On this target, a lone methionine in a loop is the feature to notice: a long, flexible, greasy side chain that several parts of a binder can press against at once. The target is a glutaredoxin family protein from the Parcubacteria group, and the binder is a nanobody. Everything here is computed: the structures are models, and each change in binding is a prediction that nobody has measured.

Target sequence: MASVVIYTSPTCHFCHMAKEFFAEHNVEYEERDVASNPEFAREVVERSGQMGVPVVFVTKNGGEEEMVVGFDEARLREVLNIQE

Starting nanobody: EVQLVESGGGLVQPGGSLRLSCAASGFTFSNYISAWFRQAPGKEREGVSGIESGSGSTYYADSVKGRFTISSDNAKNTVYLQMNSLRPEDTAVYYCARLGFPVVKPLNEDFYPYWGKGTLVTVSS

The predicted pose of the binder on its target:
Amino acid sequence: MASVVIYTSPTCHFCHMAKEFFAEHNVEYEERDVASNPEFAREVVERSGQMGVPVVFVTKNGGEEEMVVGFDEARLREVLNIQE
Amino acid sequence: EVQLVESGGGLVQPGGSLRLSCAASGFTFSNYISAWFRQAPGKEREGVSGIESGSGSTYYADSVKGRFTISSDNAKNTVYLQMNSLRPEDTAVYYCARLGFPVVKPLNEDFYPYWGKGTLVTVSS
Repeated sequence: MASVVIYTSPTCHFCHMAKEFFAEHNVEYEERDVASNPEFAREVVERSGQMGVPVVFVTKNGGEEEMVVGFDEARLREVLNIQE
Repeated sequence: EVQLVESGGGLVQPGGSLRLSCAASGFTFSNYISAWFRQAPGKEREGVSGIESGSGSTYYADSVKGRFTISSDNAKNTVYLQMNSLRPEDTAVYYCARLGFPVVKPLNEDFYPYWGKGTLVTVSS
């Protein structure tokens, strides 16, 4: 069973789009708000090399971690095995 | 390889002015926040000023309001701190920090993962 973590901020339009995508496809996720939590703000940059949001991490049952920078719907479908 | 490089520090007499610059490379976010922090010898580092590139909102510590002005030139990926009416207590190493999204407390150093190496400002007779 895969786990999903998404780093977001309240004013991020693509973050809202990503969360709507997850809801539409019944994907459970943990949201980490970078605007209010300094630890998450540092963490997303350290993990992704990116200073922007959204950033999505999908950890598969074997412990393999996939990173999706931005709201890349095609990549998210592939990583999460979501068919049309 | 995000790099932040401060410049413009130096020795100045009380009442004088200096303009600090923070040039960023490897960092190309259209909506970012930049902040200046300073640390005097033996003291904790403190927030000085911050600016959001998108909204243009600016933030100042009470100790510098009315004397310091922060601004940005997004085309040059550079943020400036104009320091006027300088006092001996402004003596410190000044650091710039940057983040690719706004935060609720822009002068809280714990939000910032990227820092310049600092530029020394000495205000003395």

Residues are numbered straight along each chain, not by an antibody scheme. The methionine is the target's M51. In the starting model it meets the binder's V2, F27, F29, F101 and Y114, and its backbone hydrogen-bonds to the backbone of the binder's G100. F101, in the long CDR3 loop, reaches deepest, into a greasy patch of the target's V34, A41, V44, M51, G52 and V53. Further along CDR3, V103, V104, D110 and F111 lie over the target's A35 to P38, and P113 covers R42 and V45. Each trial below edits the working design, meaning the best one so far, and an edit is carried forward only if the predicted binding improves.

Trial 1 makes three CDR3 edits: G100→S, D110→Y and Y114→E. In the working design, G100 makes the backbone hydrogen bond with the target's M51, D110 rests on P38, and Y114 covers V45 and M51. Per the model, the set probably impairs recognition of the target, so the working design stays. The edited loop has no reliable placement, so its new contacts can't be read. One likely factor is the glutamate, which brings a charge to the greasy V45 and M51.

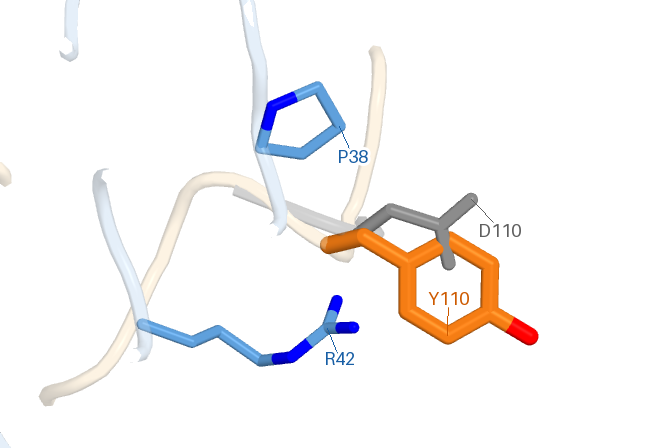
Close-up of D110→Y near the target's P38 and R42, with the old side chain in gray, the new one in orange and the target in blue. Dashes in these pictures mark polar contacts in a single prediction; only those that persist from model to model count as bonds in the text.

Trial 2 combines F27→I in CDR1 with R98→Q and P113→G in CDR3. F27 sits against the target's M51, R98 only grazes that methionine, and P113 lies on R42 and V45. Where these edits are made, this binder's predicted affinity is preserved; with no gain, none is carried forward. I27 now touches Q50 instead of M51, Q98 settles onto M51, and G113 holds nothing steadily. Elsewhere, V104 adds contact with S36, and the Y114 side chain hydrogen-bonds to the backbone of G49. The gains may simply offset the losses.

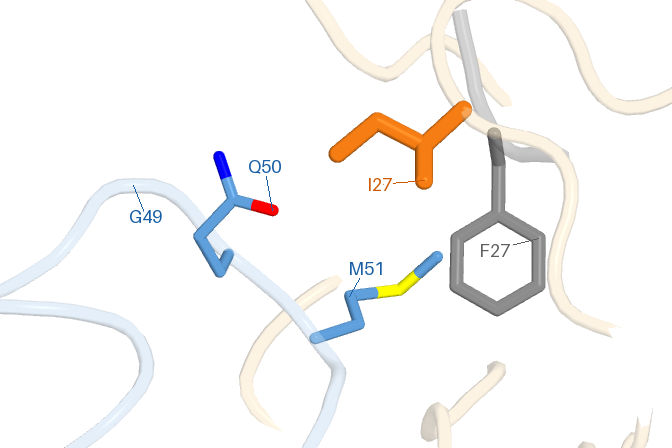
Close-up of F27→I beside the target's G49, Q50 and M51.

Trial 3 takes F29→V in CDR1 together with G100→N and Y112→L in CDR3. F29 covers the target's M51 and G52, G100 holds its backbone bond to M51, and Y112 has only slight contact with R42. Introduced into the binder, the three edits give an affinity that is predicted to be compromised, and the working design is unchanged. The model offers no trustworthy pose for the new side chains. Valine is much smaller than phenylalanine, so it probably covers less of M51, though the other two edits may share the blame.

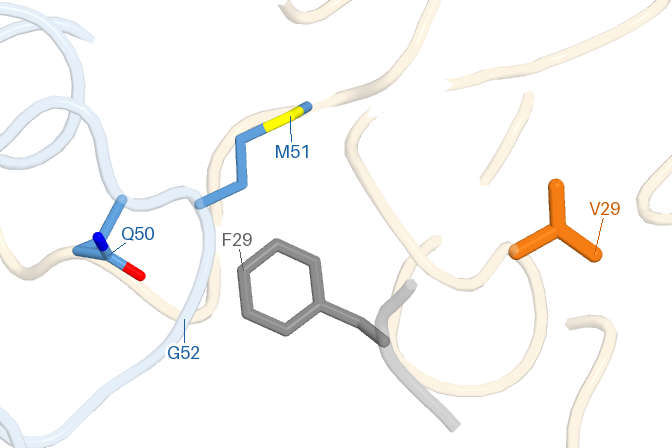
Close-up of F29→V, laid onto the earlier design's pose, with the target's Q50, M51 and G52.

Trial 4 edits F101→Y, P113→L and Y114→I. F101 fills the greasy patch from the target's V34 to V53, P113 rests on R42 and V45, and Y114 on V45 and M51. Summary for the trio: a predicted setback, and all three are dropped. Where the new residues sit is uncertain. Tyrosine keeps the ring of F101 but adds a polar hydroxyl, which may be unwelcome among so many greasy neighbors.

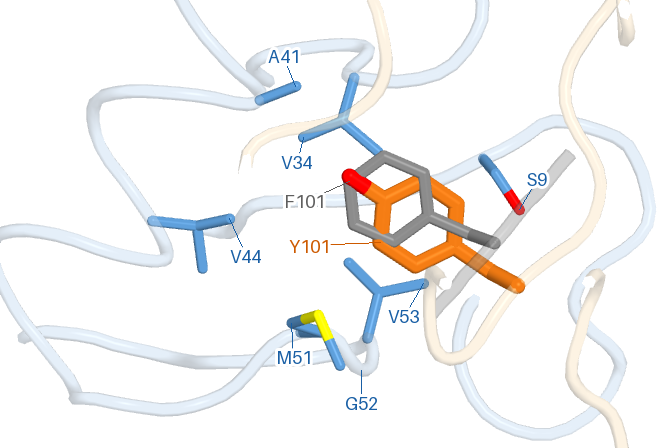
Close-up of F101→Y among the target's V34, A41, V44, M51 and V53.

Trial 5 changes three neighbors, L99→Y, G100→S and F101→L. L99 makes only passing contact with the target's V45 and M51, G100 pairs with M51 through its backbone, and F101 occupies the greasy patch. Checked in silico, the combination looks like a binder downgrade, so the working design stands. The altered loop isn't placed with any certainty. Leucine is greasy enough for the patch, but it is smaller than phenylalanine and has no ring, so it may fill the space less well.

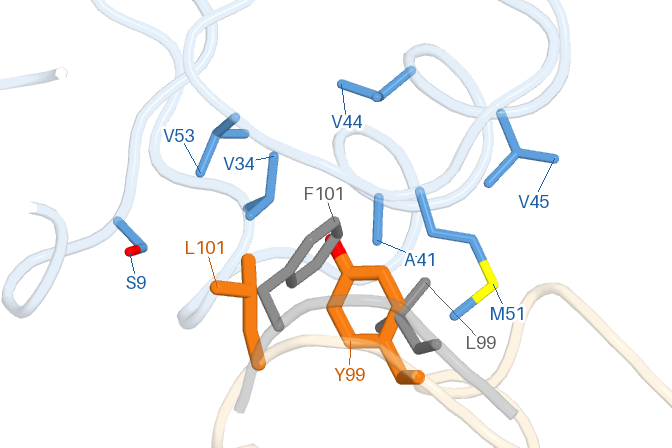
Close-up of F101→L and L99→Y near the target's V34, V44, V45 and M51.

Trial 6 pairs F27→I in CDR1 with V104→L and D110→V in CDR3. F27 touches the target's M51, D110 touches P38, and V104 both contacts A35 and hydrogen-bonds with it, backbone to backbone. The binder is changed by all three; what follows for binding is a predicted impairment, and none is kept. The new contacts can't be resolved. F27→I was tolerated in trial 2 alongside different partners, so suspicion leans toward the CDR3 edits, but the contacts don't show which one matters.

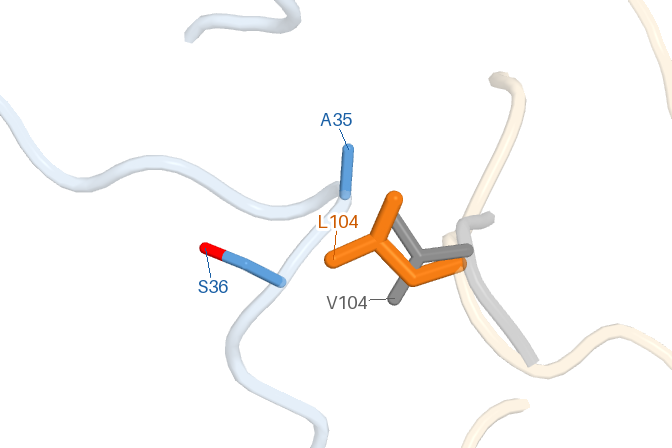
Close-up of V104→L beside the target's A35 and S36.

Trial 7 brings F101→Y, V104→I and Y114→V. These positions hold, in turn, the target's greasy patch, the backbone bond and side-chain contact at A35, and the surface of V45 and M51. Per the model, the edits probably impair recognition of the target, and the working design stays as it is. No new pose is dependable. At 114, a small valine replaces a broad aromatic ring, so M51 is probably less well covered; the hydroxyl at 101 could also contribute.

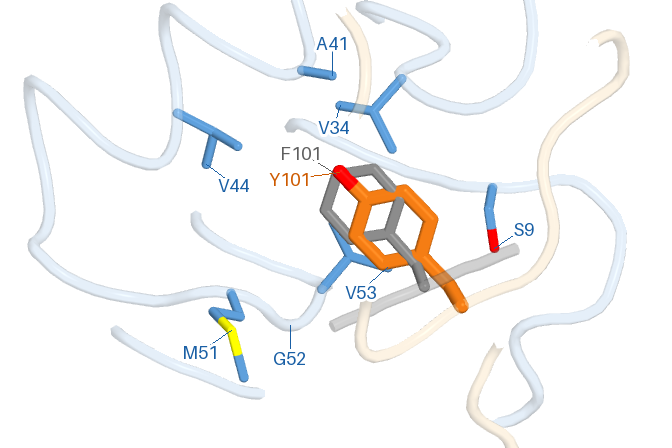
Close-up of F101→Y with the target's S9, V34, V44, M51 and G52.

Trial 8 sets F27→Y in CDR1 beside V104→T and F111→Q in CDR3. F27 meets the target's M51, V104 is anchored at A35, and F111 spreads over A35, S36, N37 and P38. Where the three are introduced, this binder's predicted affinity slips, and they are set aside. The model is unsure where the new side chains go. Glutamine is polar and lacks a ring, which probably makes it a weaker partner than phenylalanine for the target's A35 and P38.

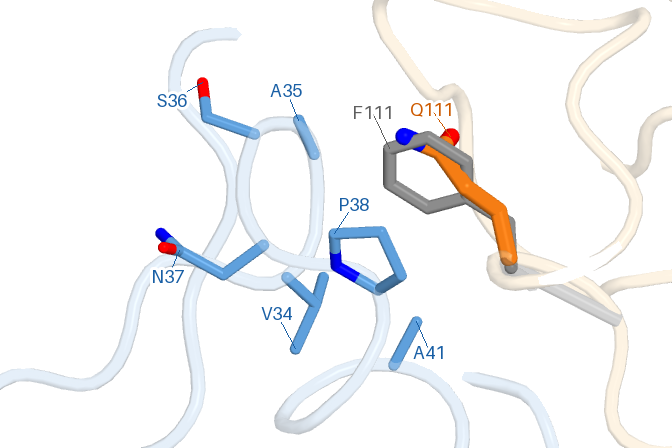
Close-up of F111→Q, laid onto the earlier design's pose, with the target's A35, S36, N37 and P38.

Trial 9 edits F101→I, D110→A and F111→T. F101 sits in the target's greasy patch, D110 lies against P38, and F111 covers the stretch from A35 to P38. Introduced together, they give an affinity that is predicted to be compromised, so the working design carries on unedited. The resulting contacts are too uncertain to describe. Two aromatic rings go at once, and the smaller replacements probably leave much of the target's surface uncovered.

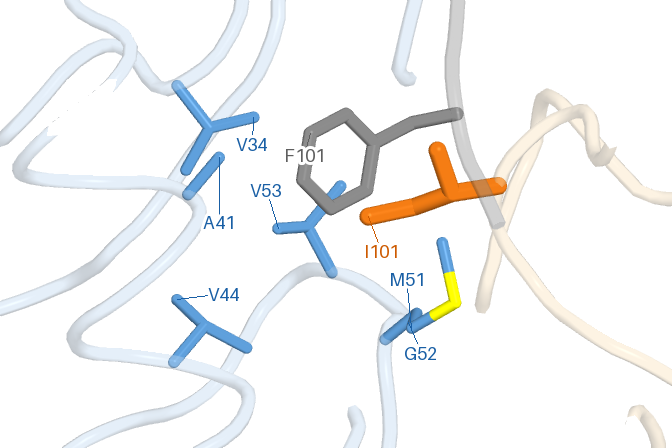
Close-up of F101→I near the target's V34, A41, V44, M51 and V53.

Trial 10 makes two adjacent edits, V103→I and V104→D. Both valines touch the target's A35, and V104 also shares a backbone-to-backbone hydrogen bond with it. Summary for the pair: a predicted improvement, and both edits join the working design. I103 still lies on A35. D104 keeps the backbone bond and the contact with A35, and now reaches S36 too. A small acidic side chain may suit that polar serine better than a greasy one, but the two edits came together, so neither can claim the gain.

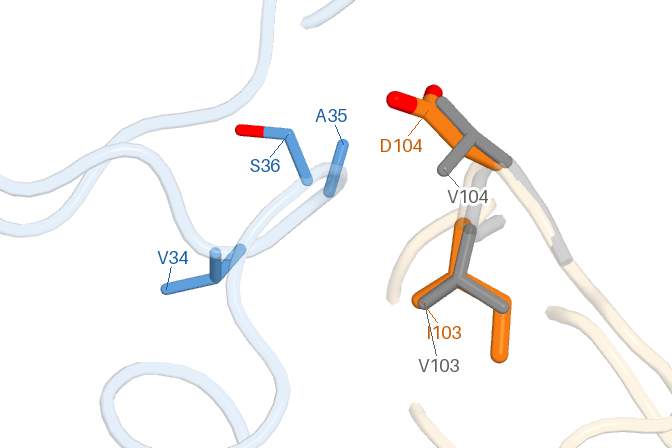
Close-up of V104→D and V103→I with the target's V34, A35 and S36.

Trial 11 tests D110→L and P113→W. In the working design, D110 rests on the target's P38 and its backbone hydrogen-bonds to R42, while P113 lies on R42 and V45. Checked in silico, the pair looks like a severe binder downgrade, and neither edit is retained. The model can't position the changed residues. Tryptophan is far bulkier than proline and may not fit against R42 and V45, though the leucine could be equally at fault.

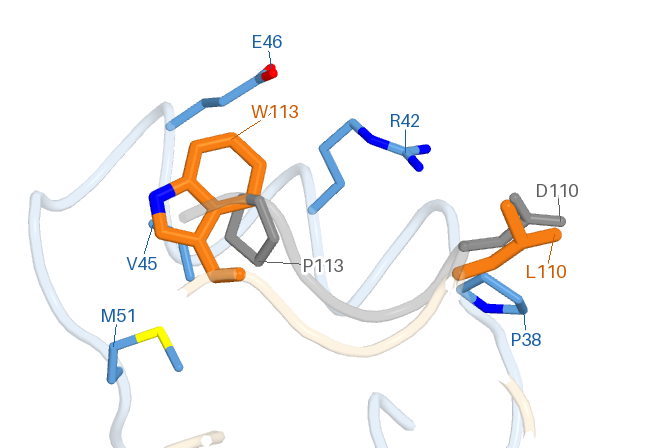
Close-up of P113→W and D110→L near the target's P38, R42, V45 and M51.

Trial 12 edits I103→V, N108→D and Y112→W, the first of which restores the starting residue. I103 lies on the target's A35, N108 only skims P38, and Y112 has no lasting contact. The binder is changed by these three; what follows for binding is a predicted enhancement, and all are carried forward. V103 now makes only light contact with V34 and A35, and neither D108 nor W112 holds the target steadily. The contacts therefore don't explain the gain. They do suggest that isoleucine at 103 isn't essential.

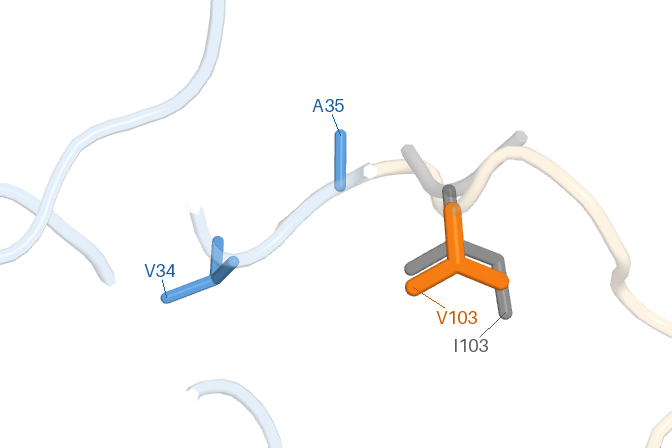
Close-up of I103→V beside the target's V34 and A35.

Trial 13 makes F101→L and Y114→V. F101 still fills the patch formed by the target's V34, A41, V44, M51, G52 and V53, and Y114 lies on M51. Per the model, the pair probably impairs recognition of the target, and by a wide margin, so the working design is kept. No firm pose emerges for either new residue. Both edits trade an aromatic ring for a smaller side chain, and both touch M51, so that methionine is probably left poorly covered.

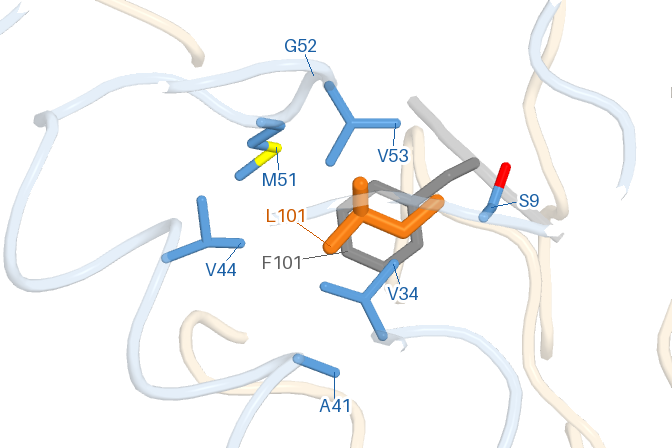
Close-up of F101→L, laid onto the earlier design's pose, with the target's V34, A41, V44 and M51.

Trial 14 turns to P102→L and V103→A. P102 brushes the target's T11 and A35, and V103 has similarly light contact with V34 and A35. Where the two are made, this binder's predicted affinity drops sharply, and both are rejected. The new arrangement can't be trusted in detail. Such slight contacts don't account for so large a loss, so the reason stays open.

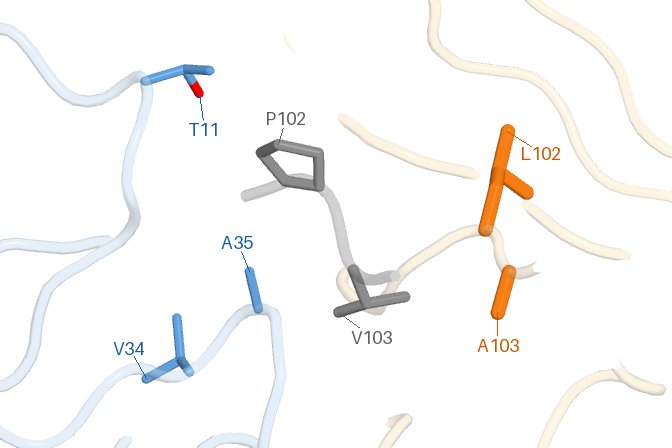
Close-up of P102→L and V103→A, laid onto the earlier design's pose, near the target's T11, V34 and A35.

Trial 15 combines P102→Y, D110→W and F111→V. P102 grazes the target's T11 and A35, D110 contacts P38 and bonds to R42 through its backbone, and F111 covers A35 to P38. Introduced into the binder, the set gives an affinity that is predicted to be badly compromised, and the working design doesn't change. Again the placement is unclear. Valine is too small to cover what phenylalanine covers at 111, which may be part of the cause, alongside two bulky newcomers.

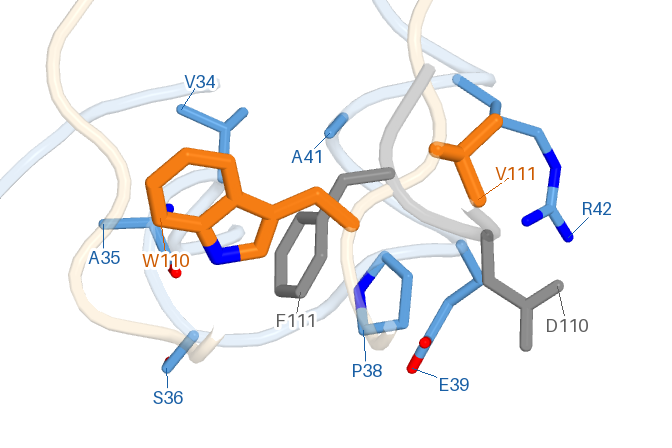
Close-up of F111→V and D110→W, laid onto the earlier design's pose, with the target's A35, P38, A41 and R42.

Trial 16 edits F101→Y and D104→K. F101 occupies the target's greasy patch; D104 contacts A35 and S36 and keeps its backbone bond to A35. Summary for the pair: a large predicted setback, with neither edit adopted. The model gives no dependable view of the new contacts. At 104 the charge flips from negative to positive and the side chain grows longer, which may not suit the spot beside S36, but the hydroxyl added at 101 may matter as well.

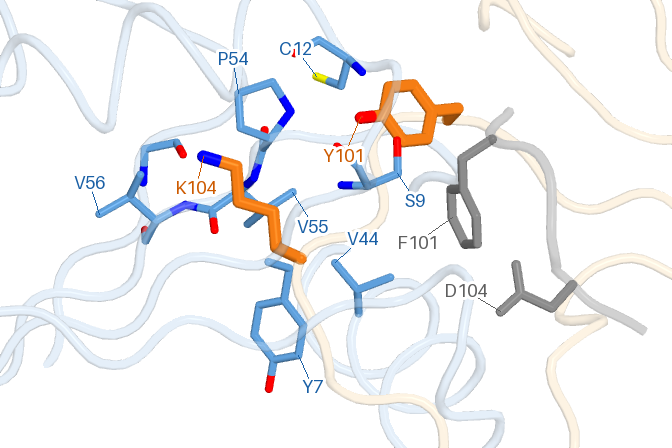
Close-up of F101→Y and D104→K, laid onto the earlier design's pose, with the target's Y7, S9, V44 and P54 among the residues drawn.

Trial 17 joins F29→G in CDR1 to G100→E and P102→L in CDR3. F29 covers the target's M51 and G52, G100 makes its backbone bond with M51, and P102 skims T11 and A35. Checked in silico, the trio looks like a steep binder downgrade, and the working design holds. The new residues have no settled position. Glycine has no side chain with which to cover M51, so a loss of greasy contact there is likely, though the other edits could do harm too.

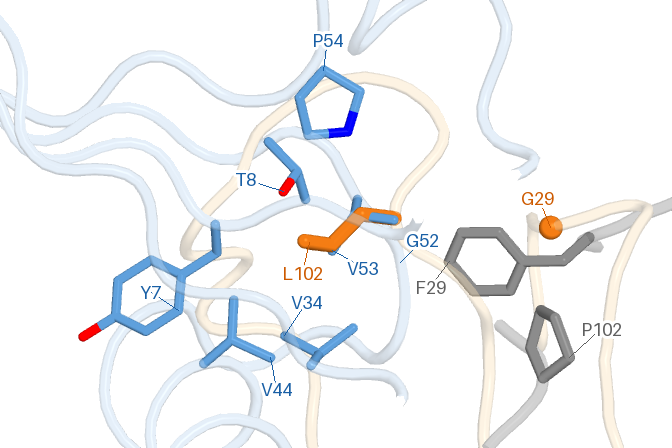
Close-up of P102→L and F29→G, laid onto the earlier design's pose, near the target's V34, V44, G52 and V53.

Trial 18 makes S57→T in CDR2 with D110→Q and F111→Y in CDR3. S57 has no steady contact, D110 meets the target's P38 and bonds to R42 through its backbone, and F111 lies over A35, S36, N37 and P38. The binder is changed by all three; what follows for binding is a predicted enhancement, and they enter the working design. T57 still touches nothing steadily. Q110 keeps P38 without the bond to R42. Y111 covers A35, P38 and A41, and its side chain hydrogen-bonds to the backbone of A35. Keeping the ring while adding a polar group probably helps, but the trial doesn't isolate it.

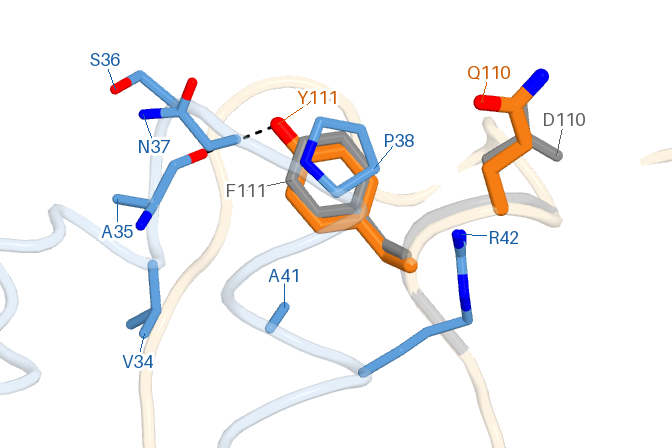
Close-up of F111→Y and D110→Q with the target's A35, P38, A41 and R42.

Trial 19 edits G100→E, Y111→F and Y114→I. G100 holds the backbone bond to the target's M51, Y111 has its side-chain bond to A35 and its contacts with P38 and A41, and Y114 covers V45 and M51. Per the model, the edits probably impair recognition of the target, and heavily, so none is kept. Their placement is unresolved. Phenylalanine served at 111 in earlier working designs, so it is unlikely to explain the whole loss; a charged glutamate arriving beside greasy M51 is a plausible contributor.

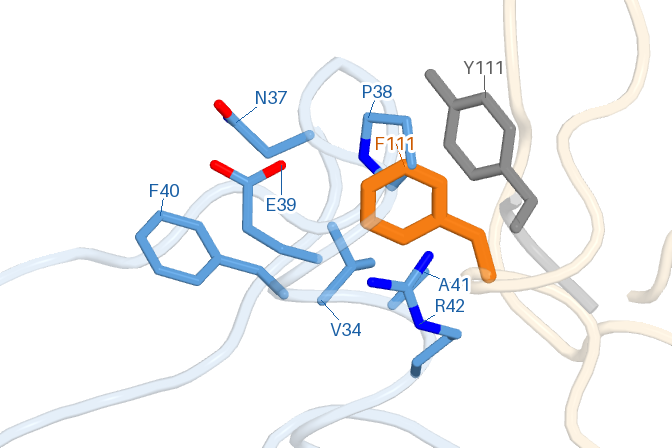
Close-up of Y111→F, laid onto the earlier design's pose, near the target's V34, P38, A41 and R42.

The best design overall is therefore the one that came out of trial 18. It differs from the start by S57→T, V104→D, N108→D, D110→Q, F111→Y and Y112→W, and it is predicted to bind far better than the start, through an interface modelled with moderate confidence.

Final nanobody: EVQLVESGGGLVQPGGSLRLSCAASGFTFSNYISAWFRQAPGKEREGVSGIESGSGTTYYADSVKGRFTISSDNAKNTVYLQMNSLRPEDTAVYYCARLGFPVDKPLDEQYWPYWGKGTLVTVSS

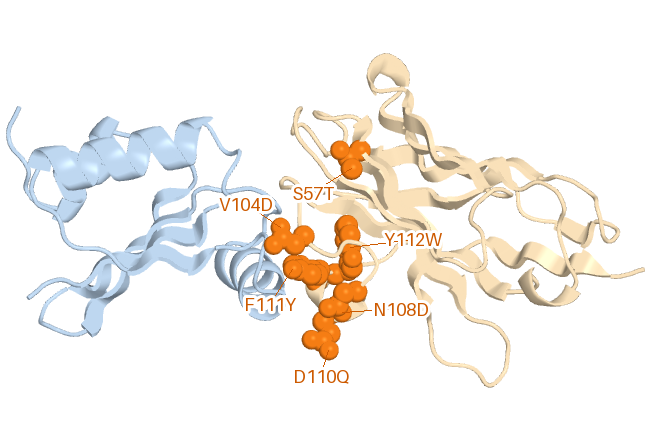
The whole final complex, with the target in pale blue, the binder in pale orange and the side chains that differ from the start as orange spheres.

What this target seems to want, above all, is greasy, aromatic cover over M51 and the patch around it. The predictions favor phenylalanine at binder position 101: tyrosine, leucine and isoleucine appear there only in trials that lose. They likewise favor phenylalanine at 29 over valine or glycine, and tyrosine at 114 over glutamate, isoleucine or valine. Position 27 looks more forgiving, since isoleucine passes once without a predicted loss. Glycine at 100, whose backbone bonds to M51, is best left alone, as serine, asparagine and glutamate all come with losses.

Over the target's A35 to P38, the predictions favor an aromatic residue at 111, with tyrosine adding a hydrogen bond to the backbone of A35, while glutamine, threonine and valine there all accompany losses. At 104, aspartate arrives with a gain, whereas leucine, isoleucine, threonine and lysine do not. Glutamine at 110 keeps the contact with P38 and belongs to a winning set; the greasy or bulky replacements tried there belong to losing ones. Proline is the safer choice at 102, and at 113 it is preferable to leucine or tryptophan, although glycine is tolerated once.

What to avoid, then, is shrinking the aromatic residues, putting charge against M51, and forcing bulk in beside R42 and V45. Since every trial changed at least two residues, these are leanings rather than proofs, and single edits would be the way to separate them.